Interviewer: The target is a Nocardia protein of the nitroreductase/quinone reductase family: MVIITTTGAKSGRAITNPLVYLPDGDRIVLIASNGGADKHPAWYFNLLADPELTLEVGSETYRGKAELVADPERTALYDRMVERLPGFAEYRDKTSREIPVFAVYRTS

The starting design is an 80-residue minibinder: MSIAEVLKEILGDPGAPENLVVRAMKILADNAENNRLGAPKEVVLALLRAILKNPRFKSYPKFSELKTAVEKLMKKVKAQ

The predicted pose of the binder on its target:
């Protein structure tokens, strides 16, 4: 589990969300599945407007920068999340929306 | 991400530290109306009751804060 804090794209205020994540070496992976909904979650738009965020993971709090992941890596990372949390297969099947994947790199 | 997904992660990850669990629960409780349940109402309520009964969470120094957040979320879920 990770808690992210993003800058609200419209408000400019700090917006905090608890998420599941996929560990991937020195980066973590966030998947904008929104539970299979047809709309992207608000934090997706926040990260497009300002890719810098705060992450709380385990006992650490640090700054990171999010980057969208292109195919074929996007699909490969999604498939790894399905192995970790099988419910993500259902989310992909529930929507025609291409589900975005972010890789987050530590900056502090 | 749905309410049910976060609750399952809280219950299923024994390594999640107390401060992270308490913060996540407060965030869910404060923003319940902005999040999907992700499971039938009864399932979400059962997950919340399981958190309140679990000895791991009952042993938290901040269990009273966790309990308050869980009860707030249960009330909002019941109202839906």
């Amino acid at each position: 589990m990770v808690i992210i804090t993003t800058t609200g794209a419209k408000s400019g205020r700090a917006i905090t969300n608890p998420l599941v994540y996929l560990p991937d070496g020195d980066r973590i992976v966030l998947i904008a599945s929104n539970g299979g909904a047809d709309k992207h979650p608000a934090w997706y738009f926040n990260l497009l407007a300002d890719p810098e965020l705060t992450l709380e993971v385990g006992s650490e709090t640090y700054r990171g920068k999010a980057e969208l992941v292109a195919d074929p890596e996007r699909t490969a990372l999604y498939d790894r999340m399905v192995e970790r949390l099988p419910g993500f297969a259902e989310y992909r099947d529930k929507t025609s929306r291409e589900i975005p994947v972010f890789a987050v790199y530590r900056t502090s | 991400m749905s309410i049910a997904e976060v609750l399952k992660e809280i219950l299923g990850d024994p390594g999640a530290p107390e401060n992270l669990v308490v913060r996540a629960m407060k965030i869910l409780a404060d923003n319940a109306e902005n999040n999907r349940l992700g499971a039938p109402k009864e399932v979400v309520l059962a997950l919340l009751r399981a958190i309140l009964k679990n000895p791991r969470f009952k042993s938290y120094p901040k269990f009273s804060e966790l309990k308050t957040a869980v009860e707030k979320l249960m009330k909002k879920v019941k109202a839906q």

Where do they meet?

Designer: The binder's first two helices lie against target strand residues, including Ile3, Pro18 and Glu56, and loop residues Met1 and Val20. Its first helix also reaches target Tyr91. All structures and shifts in binding here are computed, not measured.

Interviewer: What does Arg36→Glu do in the binder?

Designer: Computed binding goes up sharply. In this loop, arginine only grazes target Asn34, Gly35 and Ala37, whereas glutamate settles against Asn34 and Ala37. Binder Glu5 also gains contact with target Phe88. A long, positive side chain may be unwelcome here. This variant becomes the template, the design on which changes are made.

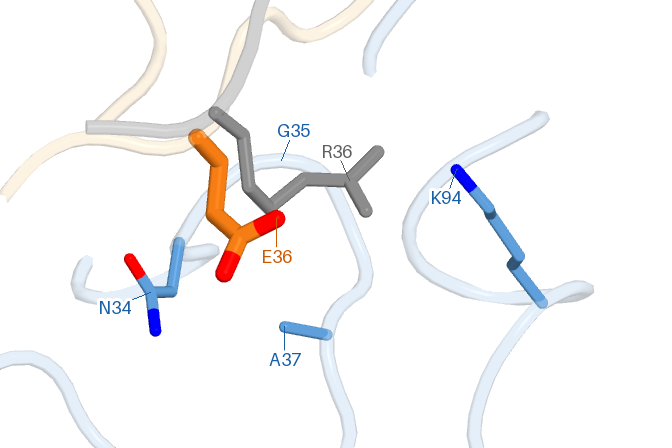
Arg36→Glu, old side chain gray and new orange, with target Asn34, Gly35, Ala37 and Lys94 in blue. Throughout, dashed lines are the polar contacts of just the one model drawn; the text counts only contacts that most of the models share.

Interviewer: And Pro17→Ser?

Designer: Computed binding goes down, so proline stays. Its ring rests on target Gly58, which serine hardly reaches. That small loop-to-loop contact may matter.

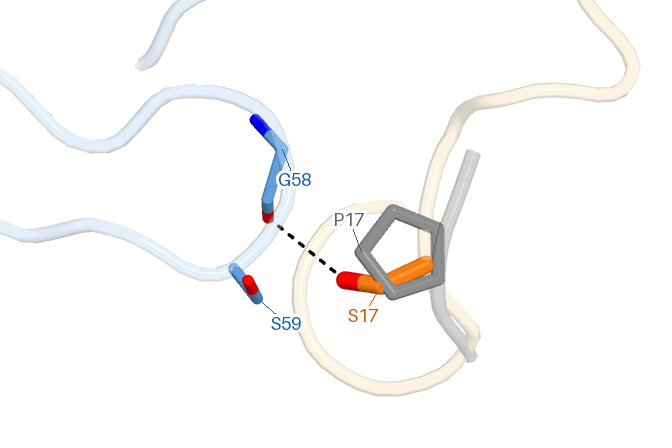
Pro17→Ser beside target Gly58 and Ser59.

Interviewer: What about its neighbor, Ala16→Leu?

Designer: Computed binding goes up, and leucine joins the template. Alanine has no lasting contact, while leucine extends from the loop to target Met1, probably burying more of that nonpolar side chain.

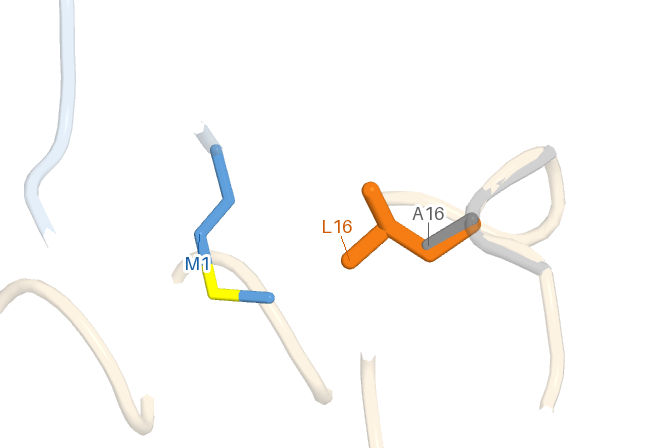
Ala16→Leu with target Met1.

Interviewer: How does Ala24→Leu fare?

Designer: It sends computed binding far down. Alanine, in the second helix, fits against target Met1 and Pro18; with leucine, the binder cannot be placed reliably. The space likely suits only a small side chain, and alanine remains.

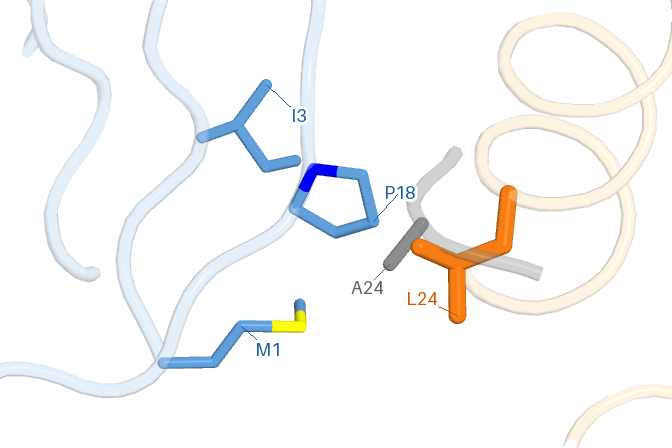
Ala24→Leu among target Met1, Ile3 and Pro18.

Interviewer: And Ile27→Leu?

Designer: Computed binding holds about level, so isoleucine stays. From the second helix, both isomers cover target Ile3, Thr16 and Pro18, suggesting that this patch accepts either branching pattern.

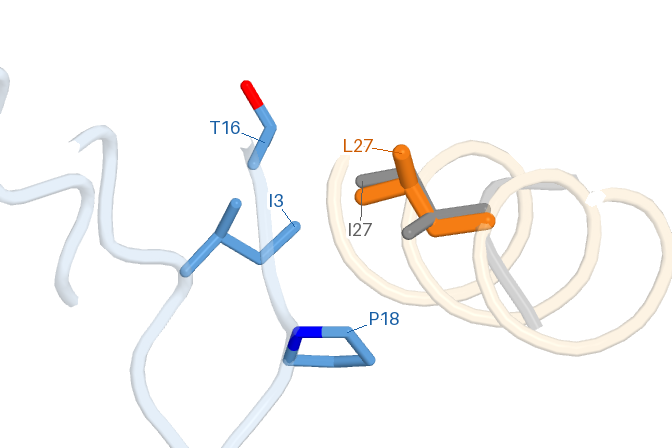
Ile27→Leu facing target Ile3, Thr16 and Pro18.

Interviewer: What comes of Val21→Phe?

Designer: Computed binding goes down, and valine is kept. Either residue only brushes target Met1 from the second helix, but with phenylalanine, binder Ile10 loses its own contact with that methionine. The ring may disturb nearby packing.

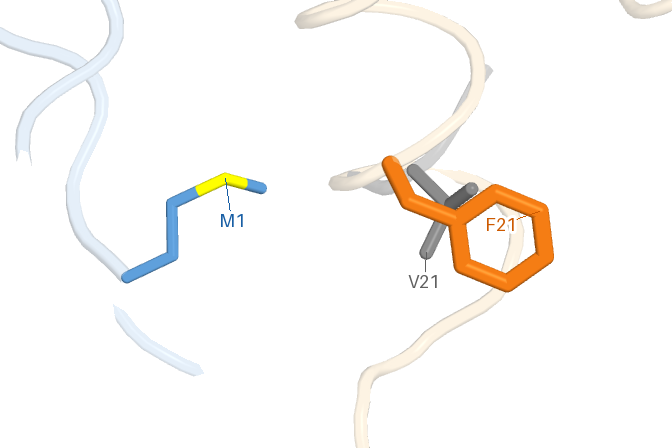
Val21→Phe near target Met1.

Interviewer: And Leu20→Val?

Designer: Computed binding goes down steeply, so leucine stays. It spans target Met1, Ile3 and Glu56, while valine touches Met1 and Gly58. Binder Glu9 loses its hydrogen bond to target Met1, and binder Pro17 and Ala24 lose contacts too. Valine branches close to the backbone, which may shift how the second helix sits.

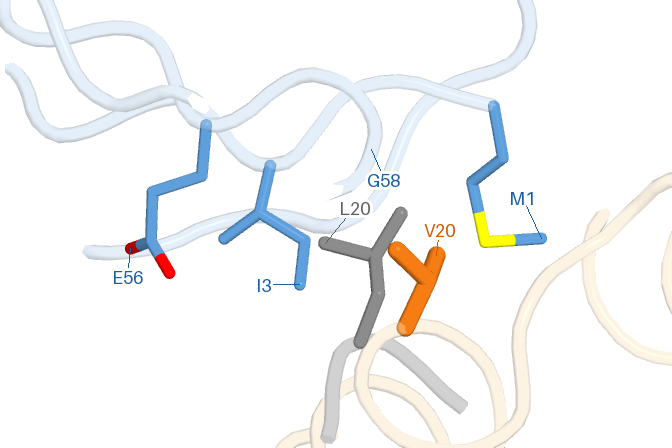
Leu20→Val with target Met1, Ile3, Glu56 and Gly58.

Interviewer: What does Glu36→Gln do?

Designer: It leaves computed binding about the same, and glutamate remains. Glutamine loses target Ala37 and only skims Asn34, though contacts appear elsewhere with target Tyr91 and Leu19. Since a neutral residue serves, the earlier gain probably owes more to removing arginine than to adding negative charge.

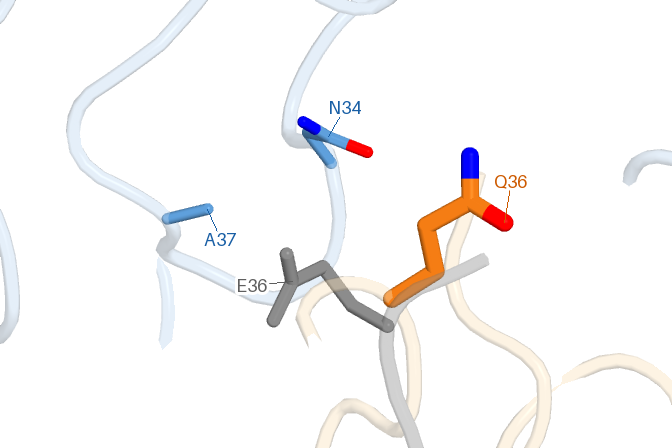
Glu36→Gln beside target Asn34 and Ala37.

Interviewer: And the binder's own Met1→Ser?

Designer: Computed binding goes up, so serine is carried forward. Methionine lies against target Pro18 and Leu19, with a hydrogen bond from its backbone to Asn34. Serine keeps the Leu19 contact and hydrogen-bonds to the backbone of target Val20. A small hydroxyl group seems well suited to that accessible backbone.

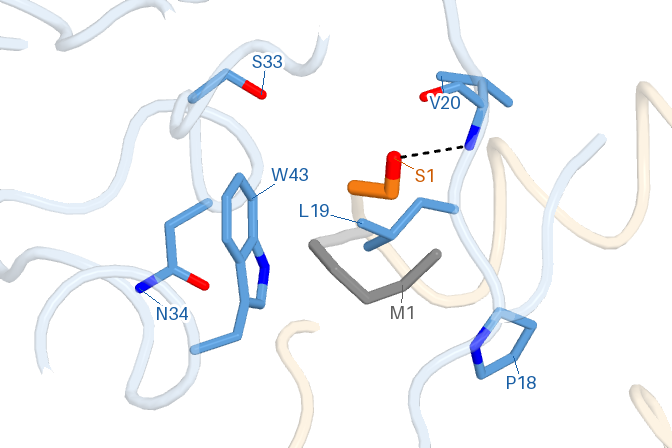
Met1→Ser among target Pro18, Leu19, Val20, Ser33 and Asn34.

Interviewer: How about Ile27→Ala?

Designer: That takes computed binding far down, and isoleucine stays. Alanine retains target Thr16 but gives up Ile3 and Pro18. Binder Ser1 and Glu9 also lose contacts, although binder Asn31 gains a hydrogen bond to the target's Thr16 backbone. With leucine tolerated, nonpolar bulk appears to be what counts.

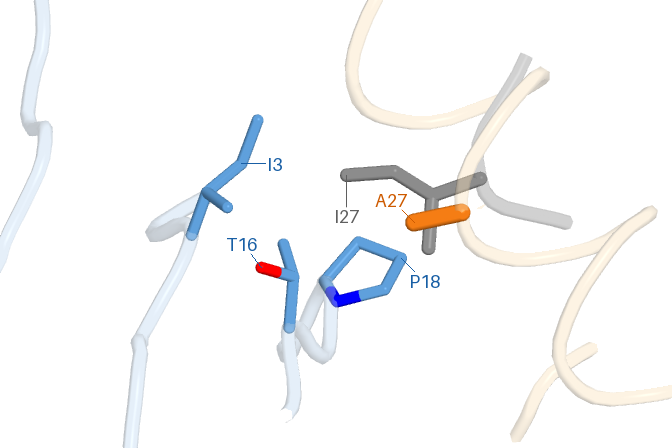
Ile27→Ala facing target Ile3, Thr16 and Pro18.

Interviewer: And Glu9→Tyr?

Designer: Computed binding goes down a long way, so glutamate is kept. From the first helix, it touches target Met1 and Val20, hydrogen-bonds to the Met1 backbone and forms a salt bridge with Arg84. Tyrosine adds target Leu85 and hydrogen-bonds to Arg84, but forfeits the backbone bond and the charge pairing, which likely matter more.

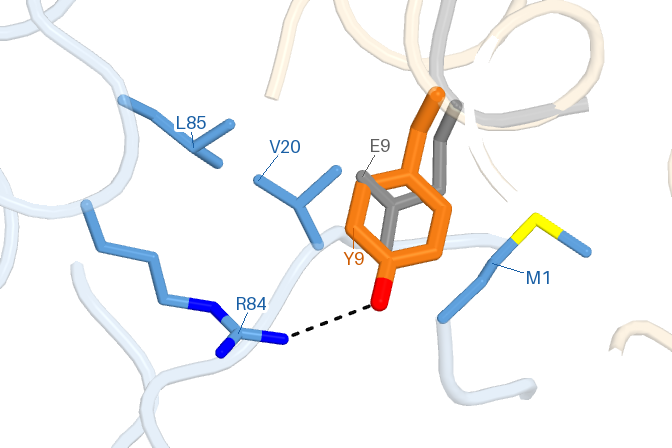
Glu9→Tyr with target Met1, Val20, Arg84 and Leu85.

Interviewer: What happens with Glu5→Asp?

Designer: Computed binding goes up, and aspartate enters the template. This first-helix position keeps its hydrogen bond to target Tyr91 and trades contact with Phe88 for Val20. The backbone of binder Ser1 gains hydrogen bonds to target Ser33 and Gly35, though binder Glu9 loses its packing against target Met1. The shorter acid may let the binder's N-terminus sit closer.

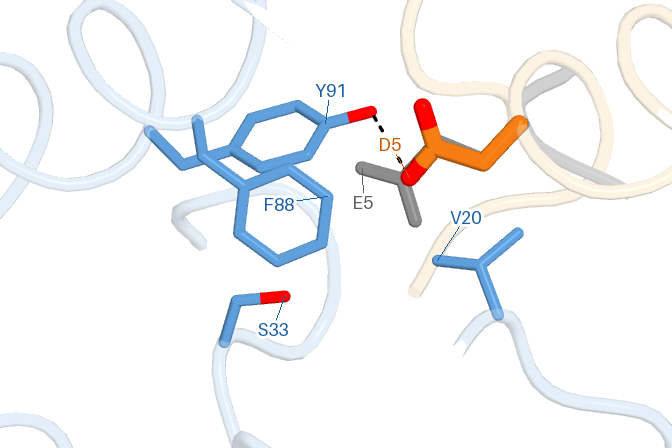
Glu5→Asp among target Val20, Ser33, Phe88 and Tyr91.

Interviewer: And Arg23→Ala?

Designer: Computed binding hardly moves, so arginine stays. It reaches from the second helix to target Ile3 and forms a salt bridge with Glu56, while alanine merely grazes Ile3. That bridge apparently adds little, perhaps because water competes for both charges.

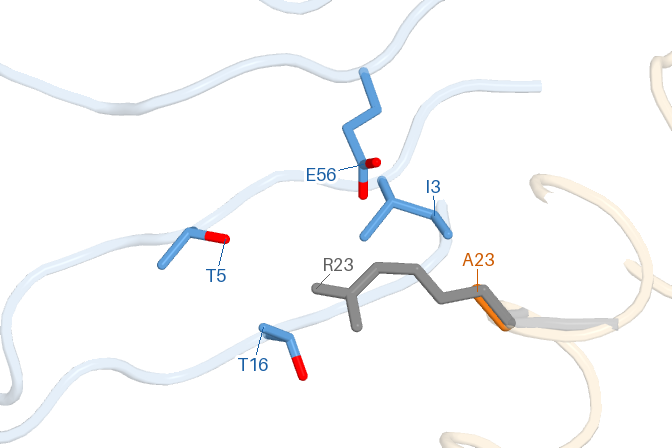
Arg23→Ala near target Ile3, Thr5, Thr16 and Glu56.

Interviewer: What about Ile10→Lys?

Designer: Computed binding goes down sharply, and isoleucine remains. It presses on target Met1 from the first helix, whereas lysine finds no stable partner, and the salt bridge from binder Glu9 to target Arg84 disappears. A charge probably fits poorly in this nonpolar cluster.

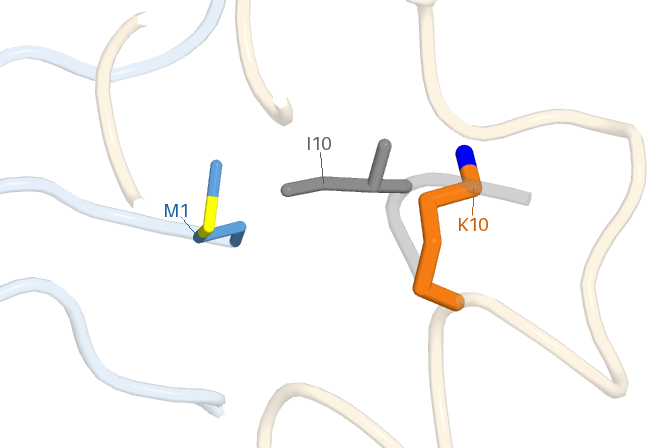
Ile10→Lys with target Met1.

Interviewer: And Leu20→Ala?

Designer: Computed binding is essentially unchanged, and the template keeps leucine. Alanine only skims target Met1, Ile3 and Gly58, and binder Ile27 loses target Ile3. Leucine's contacts thus look dispensable, suggesting that valine's penalty comes from its shape rather than its smaller size.

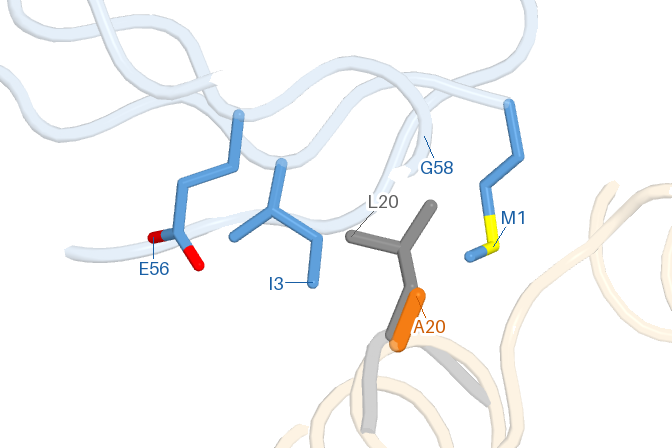
Leu20→Ala with target Met1, Ile3, Glu56 and Gly58.

Interviewer: How does Pro17→Asn compare?

Designer: Computed binding stays about even, so proline remains. Asparagine preserves the contact with target Gly58 that serine weakens, so reaching that glycine may matter more than proline's rigidity.

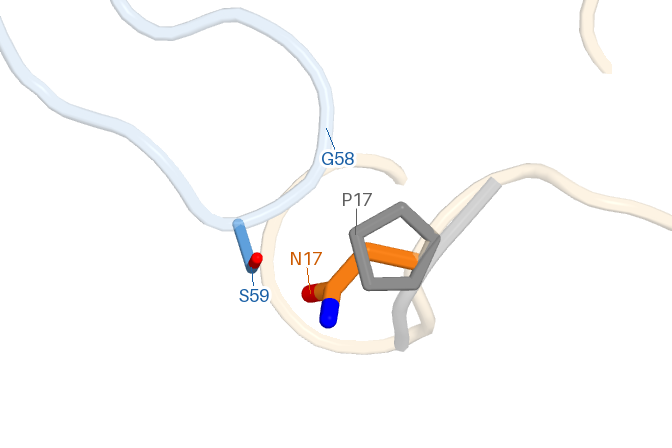
Pro17→Asn beside target Gly58 and Ser59.

Interviewer: And the binder's Ile3→Leu?

Designer: There is no clear shift in computed binding, and isoleucine stays. Neither side chain makes lasting contact with the target from this first-helix position.

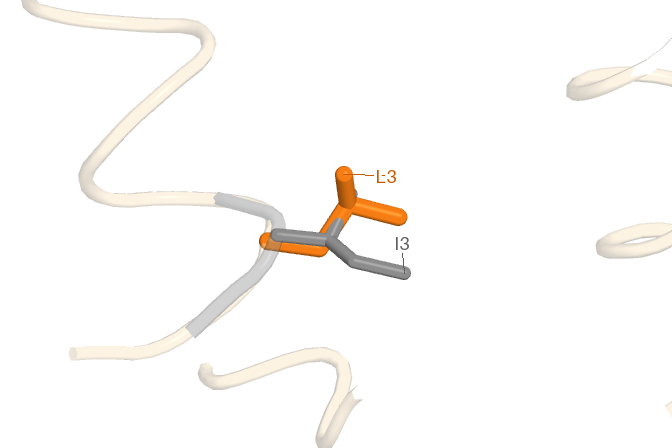
Ile3→Leu, with no target residue close enough to draw.

Interviewer: What does Glu9→Leu do?

Designer: Computed binding goes down, so glutamate is retained. Leucine lies against target Met1 and Val20 but cannot supply the hydrogen bond to the Met1 backbone or the salt bridge with Arg84. Binder Ser1 also loses its bond to target Gly35. As with tyrosine, packing seems a poor substitute for those polar links.

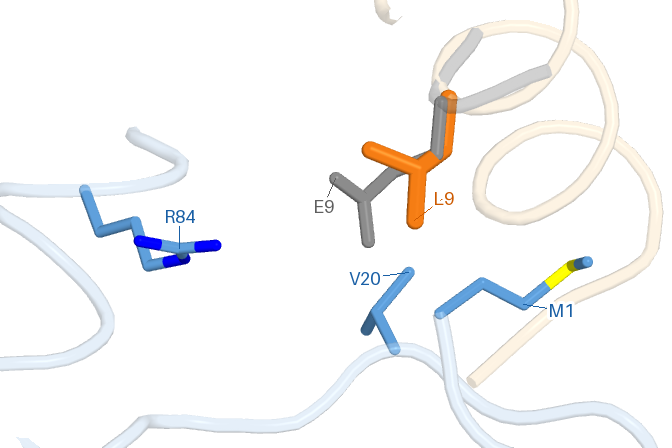
Glu9→Leu with target Met1, Val20 and Arg84.

Interviewer: Which variant ranks highest overall?

Designer: The one carrying Met1→Ser + Glu5→Asp + Ala16→Leu + Arg36→Glu. Its computed binding is far above the starting design's, and its interface is predicted with confidence. Its sequence is: SSIADVLKEILGDPGLPENLVVRAMKILADNAENNELGAPKEVVLALLRAILKNPRFKSYPKFSELKTAVEKLMKKVKAQ

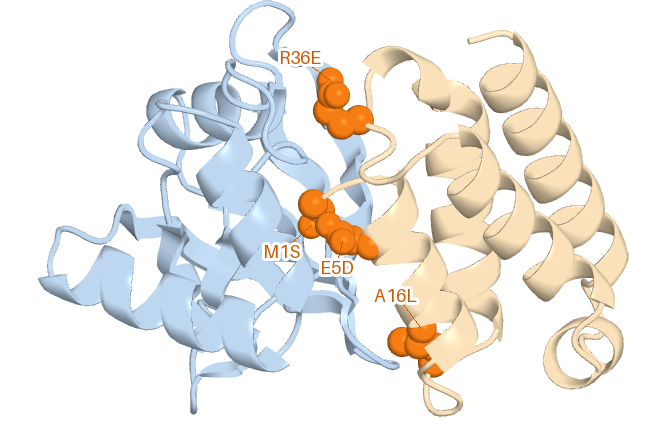
The final complex, target pale blue and binder pale orange, with side chains that differ from the start as orange spheres.

Interviewer: What does this target want from a binder?

Designer: The predictions favor nonpolar cover over target Met1, Ile3 and Pro18, supplied by binder Ile10, Leu16, a small Ala24, and isoleucine or leucine at 27. They also favor polar anchors: binder Glu9 for target Arg84 and the Met1 backbone, binder Asp5 for target Tyr91, and binder Ser1 for the target's Val20 backbone. Glutamate or glutamine suits binder position 36, and proline or asparagine suits 17, while 20 and 23 each tolerate alanine.

In the binder, the predictions argue against added bulk at 21 or 24, valine at 20, serine at 17, lysine at 10, arginine at 36, shrinking 27 to alanine, and giving up the acid at 9.